The target was a thiamine-binding protein domain-containing protein from Thermotogota, possibly just one domain of it.

Target sequence: MPKVTVSIKVIPAVEDGRLHEVIDRAIEKISSWGMKYEVGPSNTTVEGEFEEIMDRVKELVRYLEQFAKRFVLQLDIDYKVGGITIEEKVSKYR

Starting nanobody (VHH), numbered sequentially along the chain: EVQLVESGGGVVQPGGSLRLSCVASRILGYNSLMAWYRQTPGNQRDWLATISGSGYTTYADSVKGRFTVSRDNAKNTVYLQMNSLRPEDTALYYCRDLRRPYWGQGTLVTVSS

Computed backbone of the complex, before any changes:
Amino acid sequence: MPKVTVSIKVIPAVEDGRLHEVIDRAIEKISSWGMKYEVGPSNTTVEGEFEEIMDRVKELVRYLEQFAKRFVLQLDIDYKVGGITIEEKVSKYR
Amino acid sequence: EVQLVESGGGVVQPGGSLRLSCVASRILGYNSLMAWYRQTPGNQRDWLATISGSGYTTYADSVKGRFTVSRDNAKNTVYLQMNSLRPEDTALYYCRDLRRPYWGQGTLVTVSS
């Protein structure tokens, strides 16, 4: 299956002092997926097969329930027939 | 740029213990999110444990109860205490700042009689 990228932004509805900790738990969970990922200033981008990423996003939602009663999860799905990678999107800027 | 140097690996018998160290070249910020991984030949790196700047820790099921991650911010160092080691723990061990995805050279742990 060709690879796609999904950028994940977690916006927890918590007090400012806890925002950082909930986001840390999200990054930690994403890092455990065994996929290439990159933490940006506003979101974390993962690279992988579309169906697997979407299954992992569901897992992330269930994991985050433990730390926040309410949150917004924004997904930016960059889907290209034949695939697209993080490397392709950023290499000329590096 | 932050560079990370892992050390403390070696050869140990099953049931033994080792403590790995990961020294950062710059002060690790309060928002740093540090993690340990390991890799066997031909496989991707497996996540083991994470520690936040405030000291919260999490562990993979495979090492929970045997491995303990800790940090000493004054020394810019993260530790992995590994107890009850098994042959399947043989691997190259890496530390990483999850917010800044740089890899170090790793430190080799071999568990064999």
């Amino acid at each position: 299956m060709p690879k796609v990228t999904v950028s994940i932004k977690v916006i927890p509805a918590v007090e400012d002092g806890r925002l950082h900790e909930v986001i840390d738990r999200a990054i930690e969970k994403i890092s455990s997926w065994g996929m290439k990922y990159e933490v940006g200033p506003s979101n974390t981008t993962v690279e992988g097969e579309f169906e697997e990423i979407m299954d992992r996003v569901k897992e992330l939602v269930r994991y985050l329930e433990q730390f926040a009663k309410r949150f917004v999860l924004q997904l930016d799905i960059d889907y290209k027939v034949g695939g697209i990678t993080i490397e392709e999107k950023v290499s000329k800027y590096r | 740029e932050v560079q990370l140097v892992e050390s403390g690996g070696g050869v140990v018998q099953p049931g033994g213990s080792l403590r790995l160290s990961c020294v950062a070249s710059r002060i690790l910020g309060y928002n740093s999110l540090m993690a340990w991984y390991r890799q066997t030949p031909g496989n991707q790196r497996d996540w083991l444990a994470t520690i936040s700047g405030s000291g919260y820790t999490t562990y993979a099921d495979s090492v929970k109860g045997r491995f303990t991650v800790s940090r000493d911010n004054a020394k810019n160092t993260v530790y992995l205490q590994m107890n009850s080691l098994r042959p399947e723990d043989t691997a190259l061990y890496y530390c990483r700042d999850l917010r800044r995805p740089y890899w170090g050279q790793g430190t080799l742990v071999t568990v064999s009689s």

All structures and binding outcomes here were computed by a model, and none was measured.

The first mutant carried R96->Y in the binder's CDR3, a swap predicted to weaken affinity for the target. It replaced a flexible, positively charged side chain with an aromatic ring. Neither the mutant nor the starting design could be placed on the target with confidence, so contacts could not explain the difference. The starting design remained the reference, the best design so far and the parent of the next mutant.

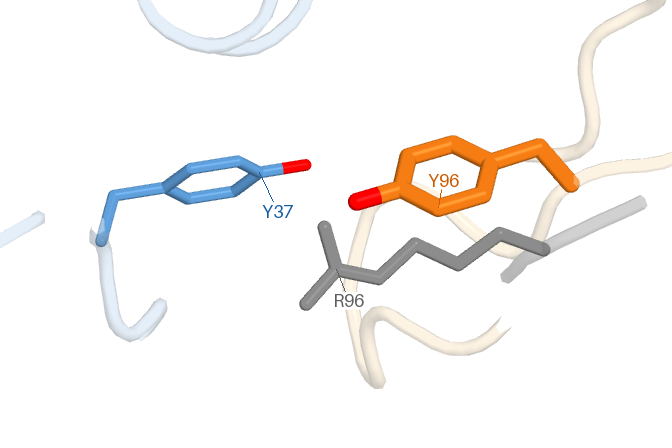
R96->Y is shown with target Y37, with the old side chain in gray, the new one in orange and target residues in blue. Dashes in these pictures mark polar contacts in a single prediction; some don't hold up in repeat predictions, and the text doesn't count them.

The T50->N mutant, altered in CDR2, was predicted to bind better. A credible binding geometry now emerged, in which binder N50 lay against E28 on a target helix and hydrogen-bonded to its backbone. An asparagine amide can both donate and accept hydrogen bonds, which may have helped settle this particular design. The mutant became the reference.

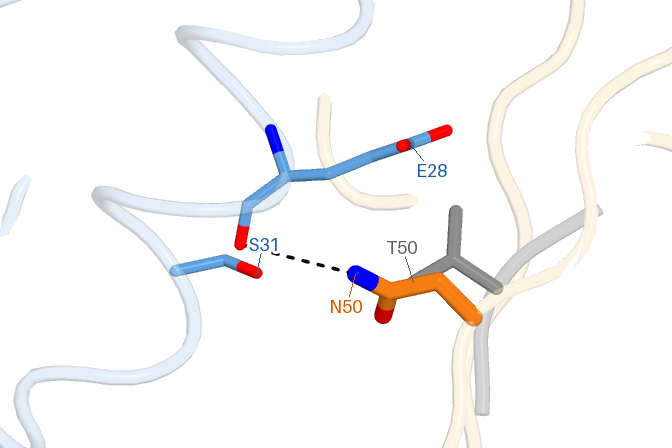
T50->N is shown with target E28 and S31.

Y56->W in CDR2 and R99->Y in CDR3 were built into the reference together, giving a far stronger predicted binder. Binder Y56 had rested on target R25 and F67, whereas W56 spread across D24, R25 and E28. Binder R99 had formed a salt bridge with target D24 and touched V39. Y99 hydrogen-bonded to D24, kept V39 and added I27. A broad indole can cover the aliphatic parts of charged side chains, and tyrosine offers both a greasy ring and a polar tip.

The pose also shifted. Binder Y30 reached target H20, and binder N50 and T58 hydrogen-bonded to target E28. Binder L33, Y37 and W47 lost their contacts with target D24, S31 and S32, respectively. Neither swap could take the credit alone, and both were carried forward.

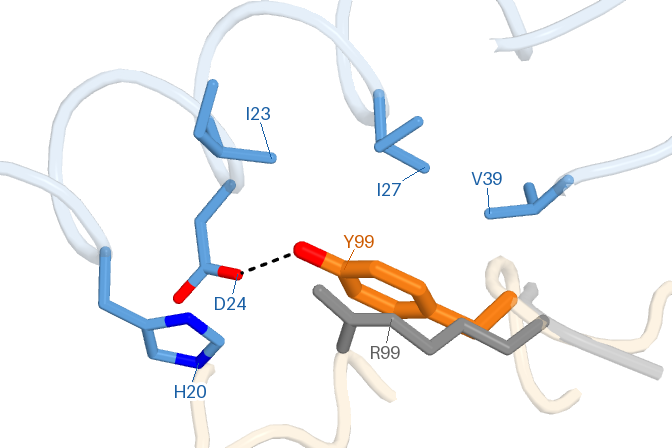
R99->Y is shown with target H20, I23, D24, I27 and V39.

Relative to the reference, Y30->L in CDR1 was expected to bind about the same. Binder Y30 had leaned on target H20, while leucine found no lasting partner, and binder Y99 picked up target I23. Either the H20 contact was worth little or the new contact offset its loss. The reference kept Y30.

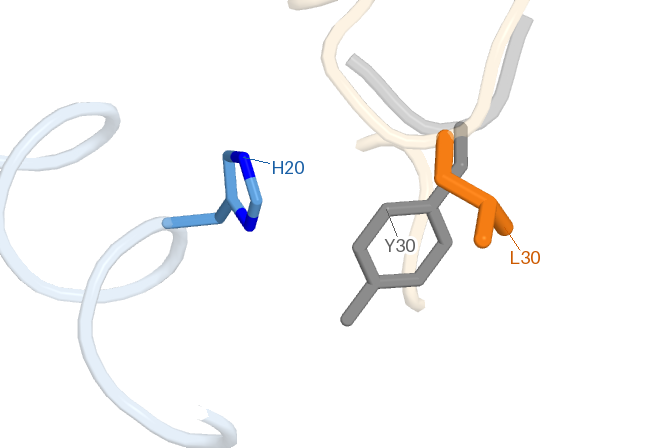
Y30->L is shown with target H20.

The combination of N50->I and Y99->F seemed, in the prediction, to hurt binding badly. In the reference, binder N50 hydrogen-bonded to target E28 and binder Y99 to target D24. Neither new side chain could offer such a bond, and the mutant had no reliable placement. Leaving acidic groups without partners was a plausible cost, though the two swaps could not be separated. Both were dropped.

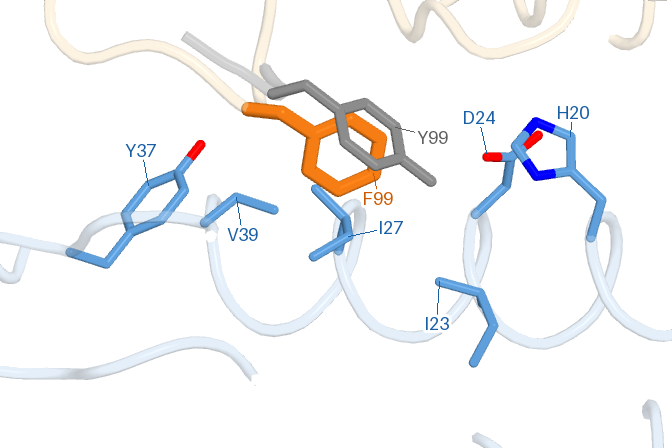
Y99->F is shown on the earlier design's pose, with target residues including D24, I27 and V39.

For N50->K with P101->Y, predicted binding was much lower. Binder N50 had bonded to target E28, and P101 in CDR3 had sat against Y37 on a target strand. Lysine might in principle pair with glutamate, and tyrosine stack with tyrosine, but the model found no convincing complex. The longer side chains may not have fitted, or the loop may have needed proline's rigidity. The reference stood.

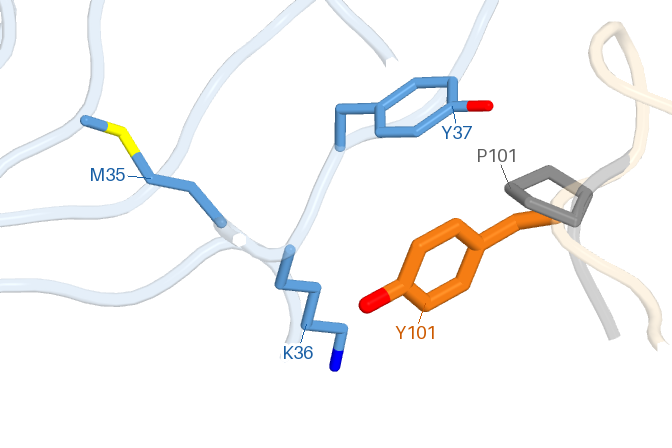
P101->Y is shown with target M35, K36 and Y37.

The CDR2 swaps W56->Y and T58->S were together predicted to weaken affinity. Binder W56 had covered target D24, R25 and E28, but tyrosine engaged only R25, albeit with a hydrogen bond. Binder T58 had hydrogen-bonded to E28, which serine merely grazed despite keeping a hydroxyl. A new bond from binder N31 to target H20 did not make up the difference. Reduced coverage of the helix was a likely cause, and W56 and T58 stayed.

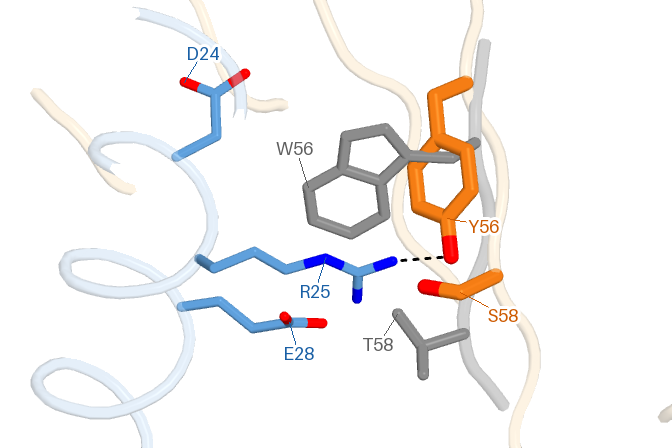
W56->Y and T58->S are shown with target D24, R25 and E28.

The mutant with N50->T and R100->K was predicted to bind better. Restoring the binder's original threonine exchanged a hydrogen bond to target E28 for simple packing against it. Position 100 in CDR3 had no persistent target contact as either arginine or lysine. Elsewhere, binder L33 regained target D24, binder Y37 again bonded to the backbone of target S31, and binder W47 returned to target S32. Binder Y30 and P101 let go of target H20 and Y37, respectively.

The recovered CDR1 and framework contacts may have outweighed those losses. Since asparagine had earlier beaten threonine, the preference at position 50 may have depended on its neighbors, or K100 may have acted indirectly. This mutant became the reference, with both swaps.

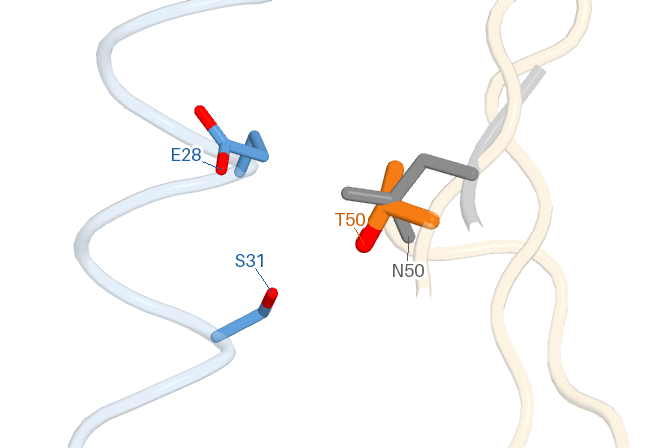
N50->T is shown with target E28 and S31.

R96->T and L98->N, both in CDR3, were made in the new reference and gave a far weaker predicted binder. Binder R96 had lain against target Y37. Binder L98 had nestled against target S31 while its backbone hydrogen-bonded to target Y37. With shorter or more polar side chains here, the model could no longer dock the binder reliably. Asparagine retains the backbone groups of leucine, so lost side-chain packing was a reasonable suspect. Neither swap was kept.

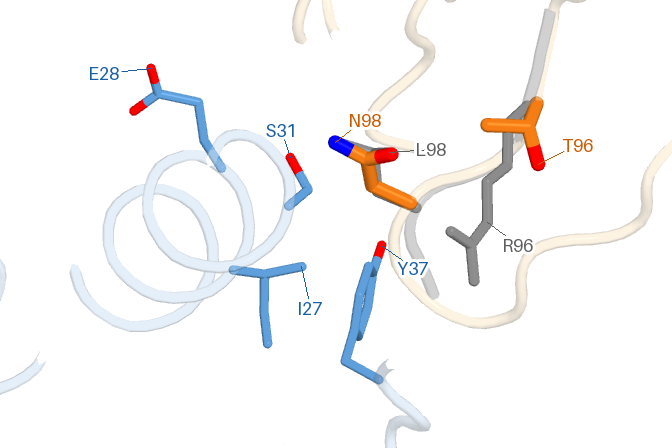
R96->T and L98->N are shown on the earlier design's pose, with target I27, E28, S31 and Y37.

Relative to the reference, L33->H with T50->N was expected to bind much worse. Binder L33 in CDR1 had fitted against target D24, I27 and E28, with binder T50 also on E28. The mutant's position on the target was uncertain. Because N50 had been compatible with earlier complexes, suspicion fell on putting a polar, rigid imidazole beside target I27, although L33->H was not tested alone. The reference was unchanged.

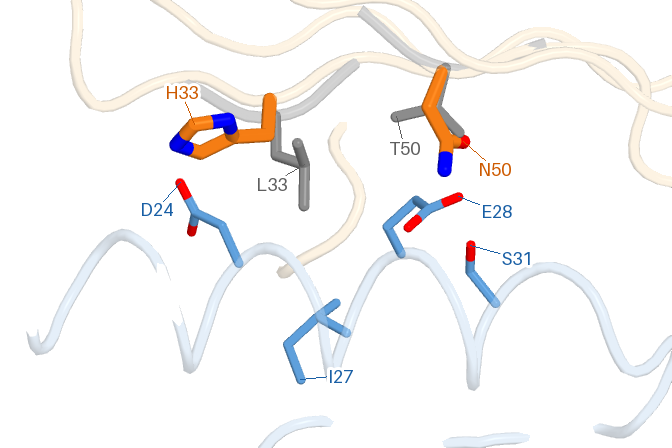
L33->H and T50->N are shown on the earlier design's pose, with target D24, I27, E28 and S31.

The single swap Y99->H seemed to hurt predicted binding. Binder H99 preserved the hydrogen bond to target D24 and the contact with I27, but no longer reached V39. This suggested that the hydrogen bond was only part of tyrosine's contribution, and that its larger, less polar ring mattered for spanning the helix and the strand. Y99 was retained.

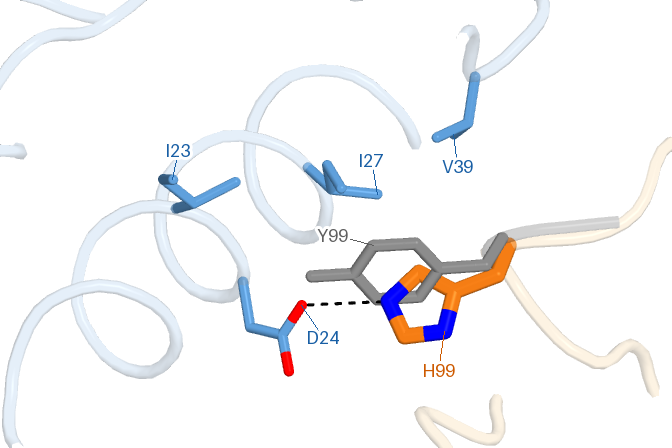
Y99->H is shown with target I23, D24, I27 and V39.

For W56->Y with Y99->R, modelled binding was far lower. These swaps restored the binder's starting residues at both positions. Y56 touched only target R25, giving up D24 and E28. R99 formed a salt bridge with target D24 and kept V39, but lost I27. The result mirrored the earlier gain from the opposite pair and suggested that a salt bridge could not replace broad aromatic packing. The mutant was set aside.

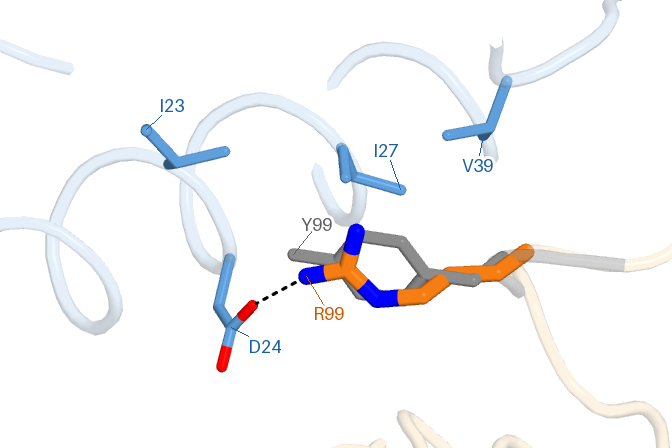
Y99->R is shown with target I23, D24, I27 and V39.

L33->V together with Y99->R was predicted to weaken affinity greatly. The shorter valine at binder position 33 held on to target D24 but fell away from I27 and E28. Binder R99 again paired with D24, this time touching I27 and missing V39. Like histidine, arginine supplied a partner for the acid without covering the whole hydrophobic patch. Either swap could have contributed, and the reference kept L33 and Y99.

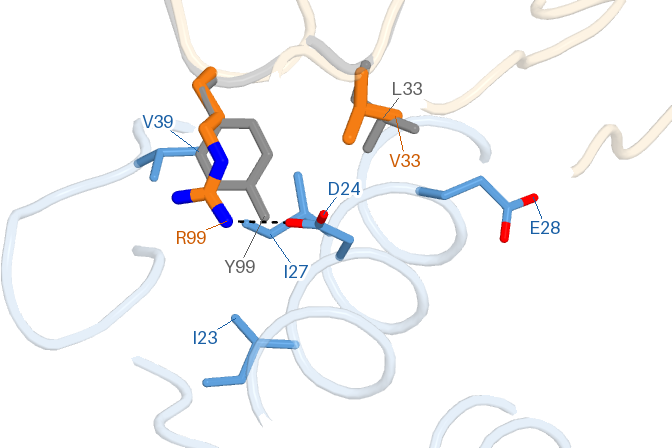
L33->V and Y99->R are shown with target I23, D24, I27, E28 and V39.

The mutant carrying R96->W and Y99->I was predicted to bind far worse. No trustworthy complex was obtained, so only the old contacts offered clues. Isoleucine at binder position 99 might have suited target I27 and V39, but its side chain could not bond to D24. Tryptophan put a bulky, uncharged ring where binder R96 had met target Y37. Added hydrophobicity was apparently not enough, and both swaps were discarded.

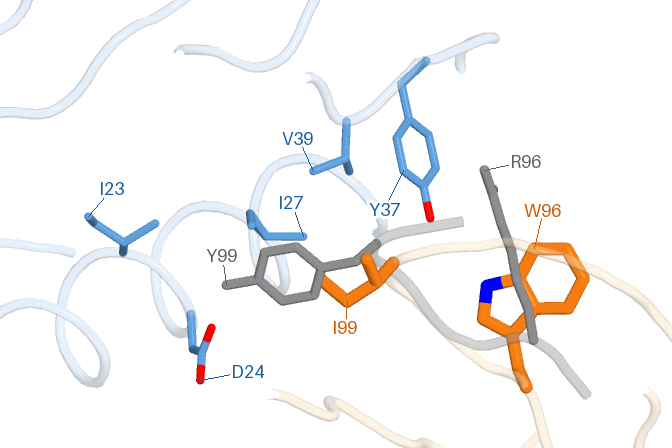
R96->W and Y99->I are shown with target I23, D24, I27, Y37 and V39.

T50->E and L98->D, introduced together into the reference, produced a much weaker predicted binder with no well-defined placement. Binder T50 had packed against target E28, so glutamate there risked repulsion between like charges. Aspartate replaced the leucine that had rested on target S31, bringing more negative charge toward an acidic helix. Charge repulsion and lost packing were both plausible, and the reference stood.

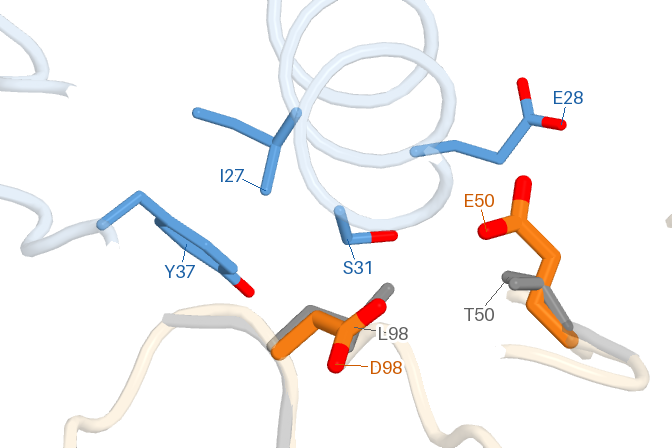
T50->E and L98->D are shown on the earlier design's pose, with target I27, E28, S31 and Y37.

Relative to the reference, L98->F with Y99->F was expected to bind far worse, and the model could not settle on a complex. Phenylalanine may have been too bulky for the space binder L98 occupied beside target S31. At binder position 99 it removed the hydroxyl that could bond to target D24. Both mutants containing F99 fared badly, but each carried another swap, so the hydroxyl's importance remained an inference. Neither swap was adopted.

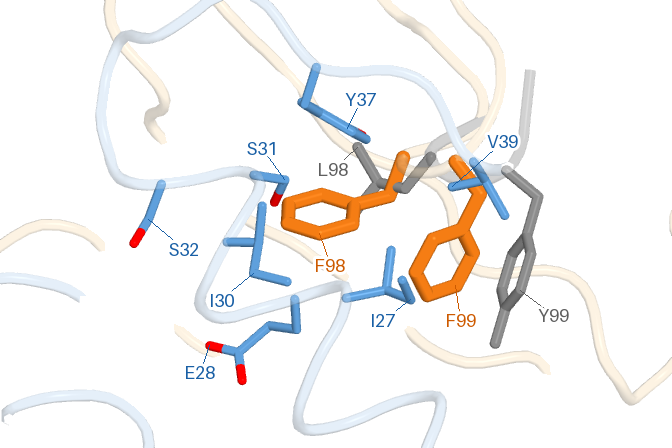
L98->F and Y99->F are shown on the earlier design's pose, with target residues including I27, S31, Y37 and V39.

The best design overall was the reference produced by N50->T and R100->K. It differed from the start by Y56->W, R99->Y and R100->K, had a confidently modelled interface, and was predicted to bind far better than the starting nanobody.

Final sequence: EVQLVESGGGVVQPGGSLRLSCVASRILGYNSLMAWYRQTPGNQRDWLATISGSGWTTYADSVKGRFTVSRDNAKNTVYLQMNSLRPEDTALYYCRDLYKPYWGQGTLVTVSS

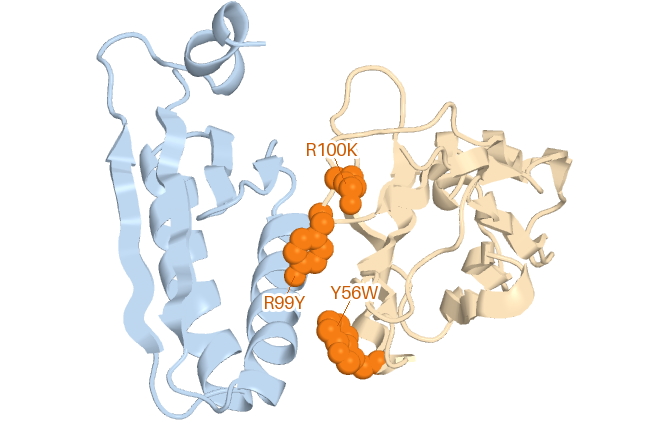
The whole final complex is shown with the target in pale blue, the binder in pale orange and the side chains that differ from the start as orange spheres.

Taken together, the predictions favored a binder that covered the target's helix from D24 to S32 and reached the strand residues Y37 and V39. At binder position 99 they favored tyrosine, which bonded to target D24 while covering both I27 and V39. The helix was best served by a broad tryptophan at binder position 56 and a leucine at 33, with compact, uncharged threonines at 50 and 58 meeting target E28, the latter through a hydrogen bond. Binder R96 and L98 held the region around target Y37 and S31, and the framework's Y37 and W47 added contacts with target S31 and S32. Binder Y30 appeared replaceable, and K100 had no clear direct role.

The predictions disfavored smaller side chains at binder positions 33, 56 and 58, charge at 50, and replacements for R96, L98 or Y99, though most of that evidence came from paired swaps. Although the target's helix was acidic, the favored binder met it with close packing and neutral hydrogen-bond donors, and mutants that traded those for positive charge were predicted to bind worse.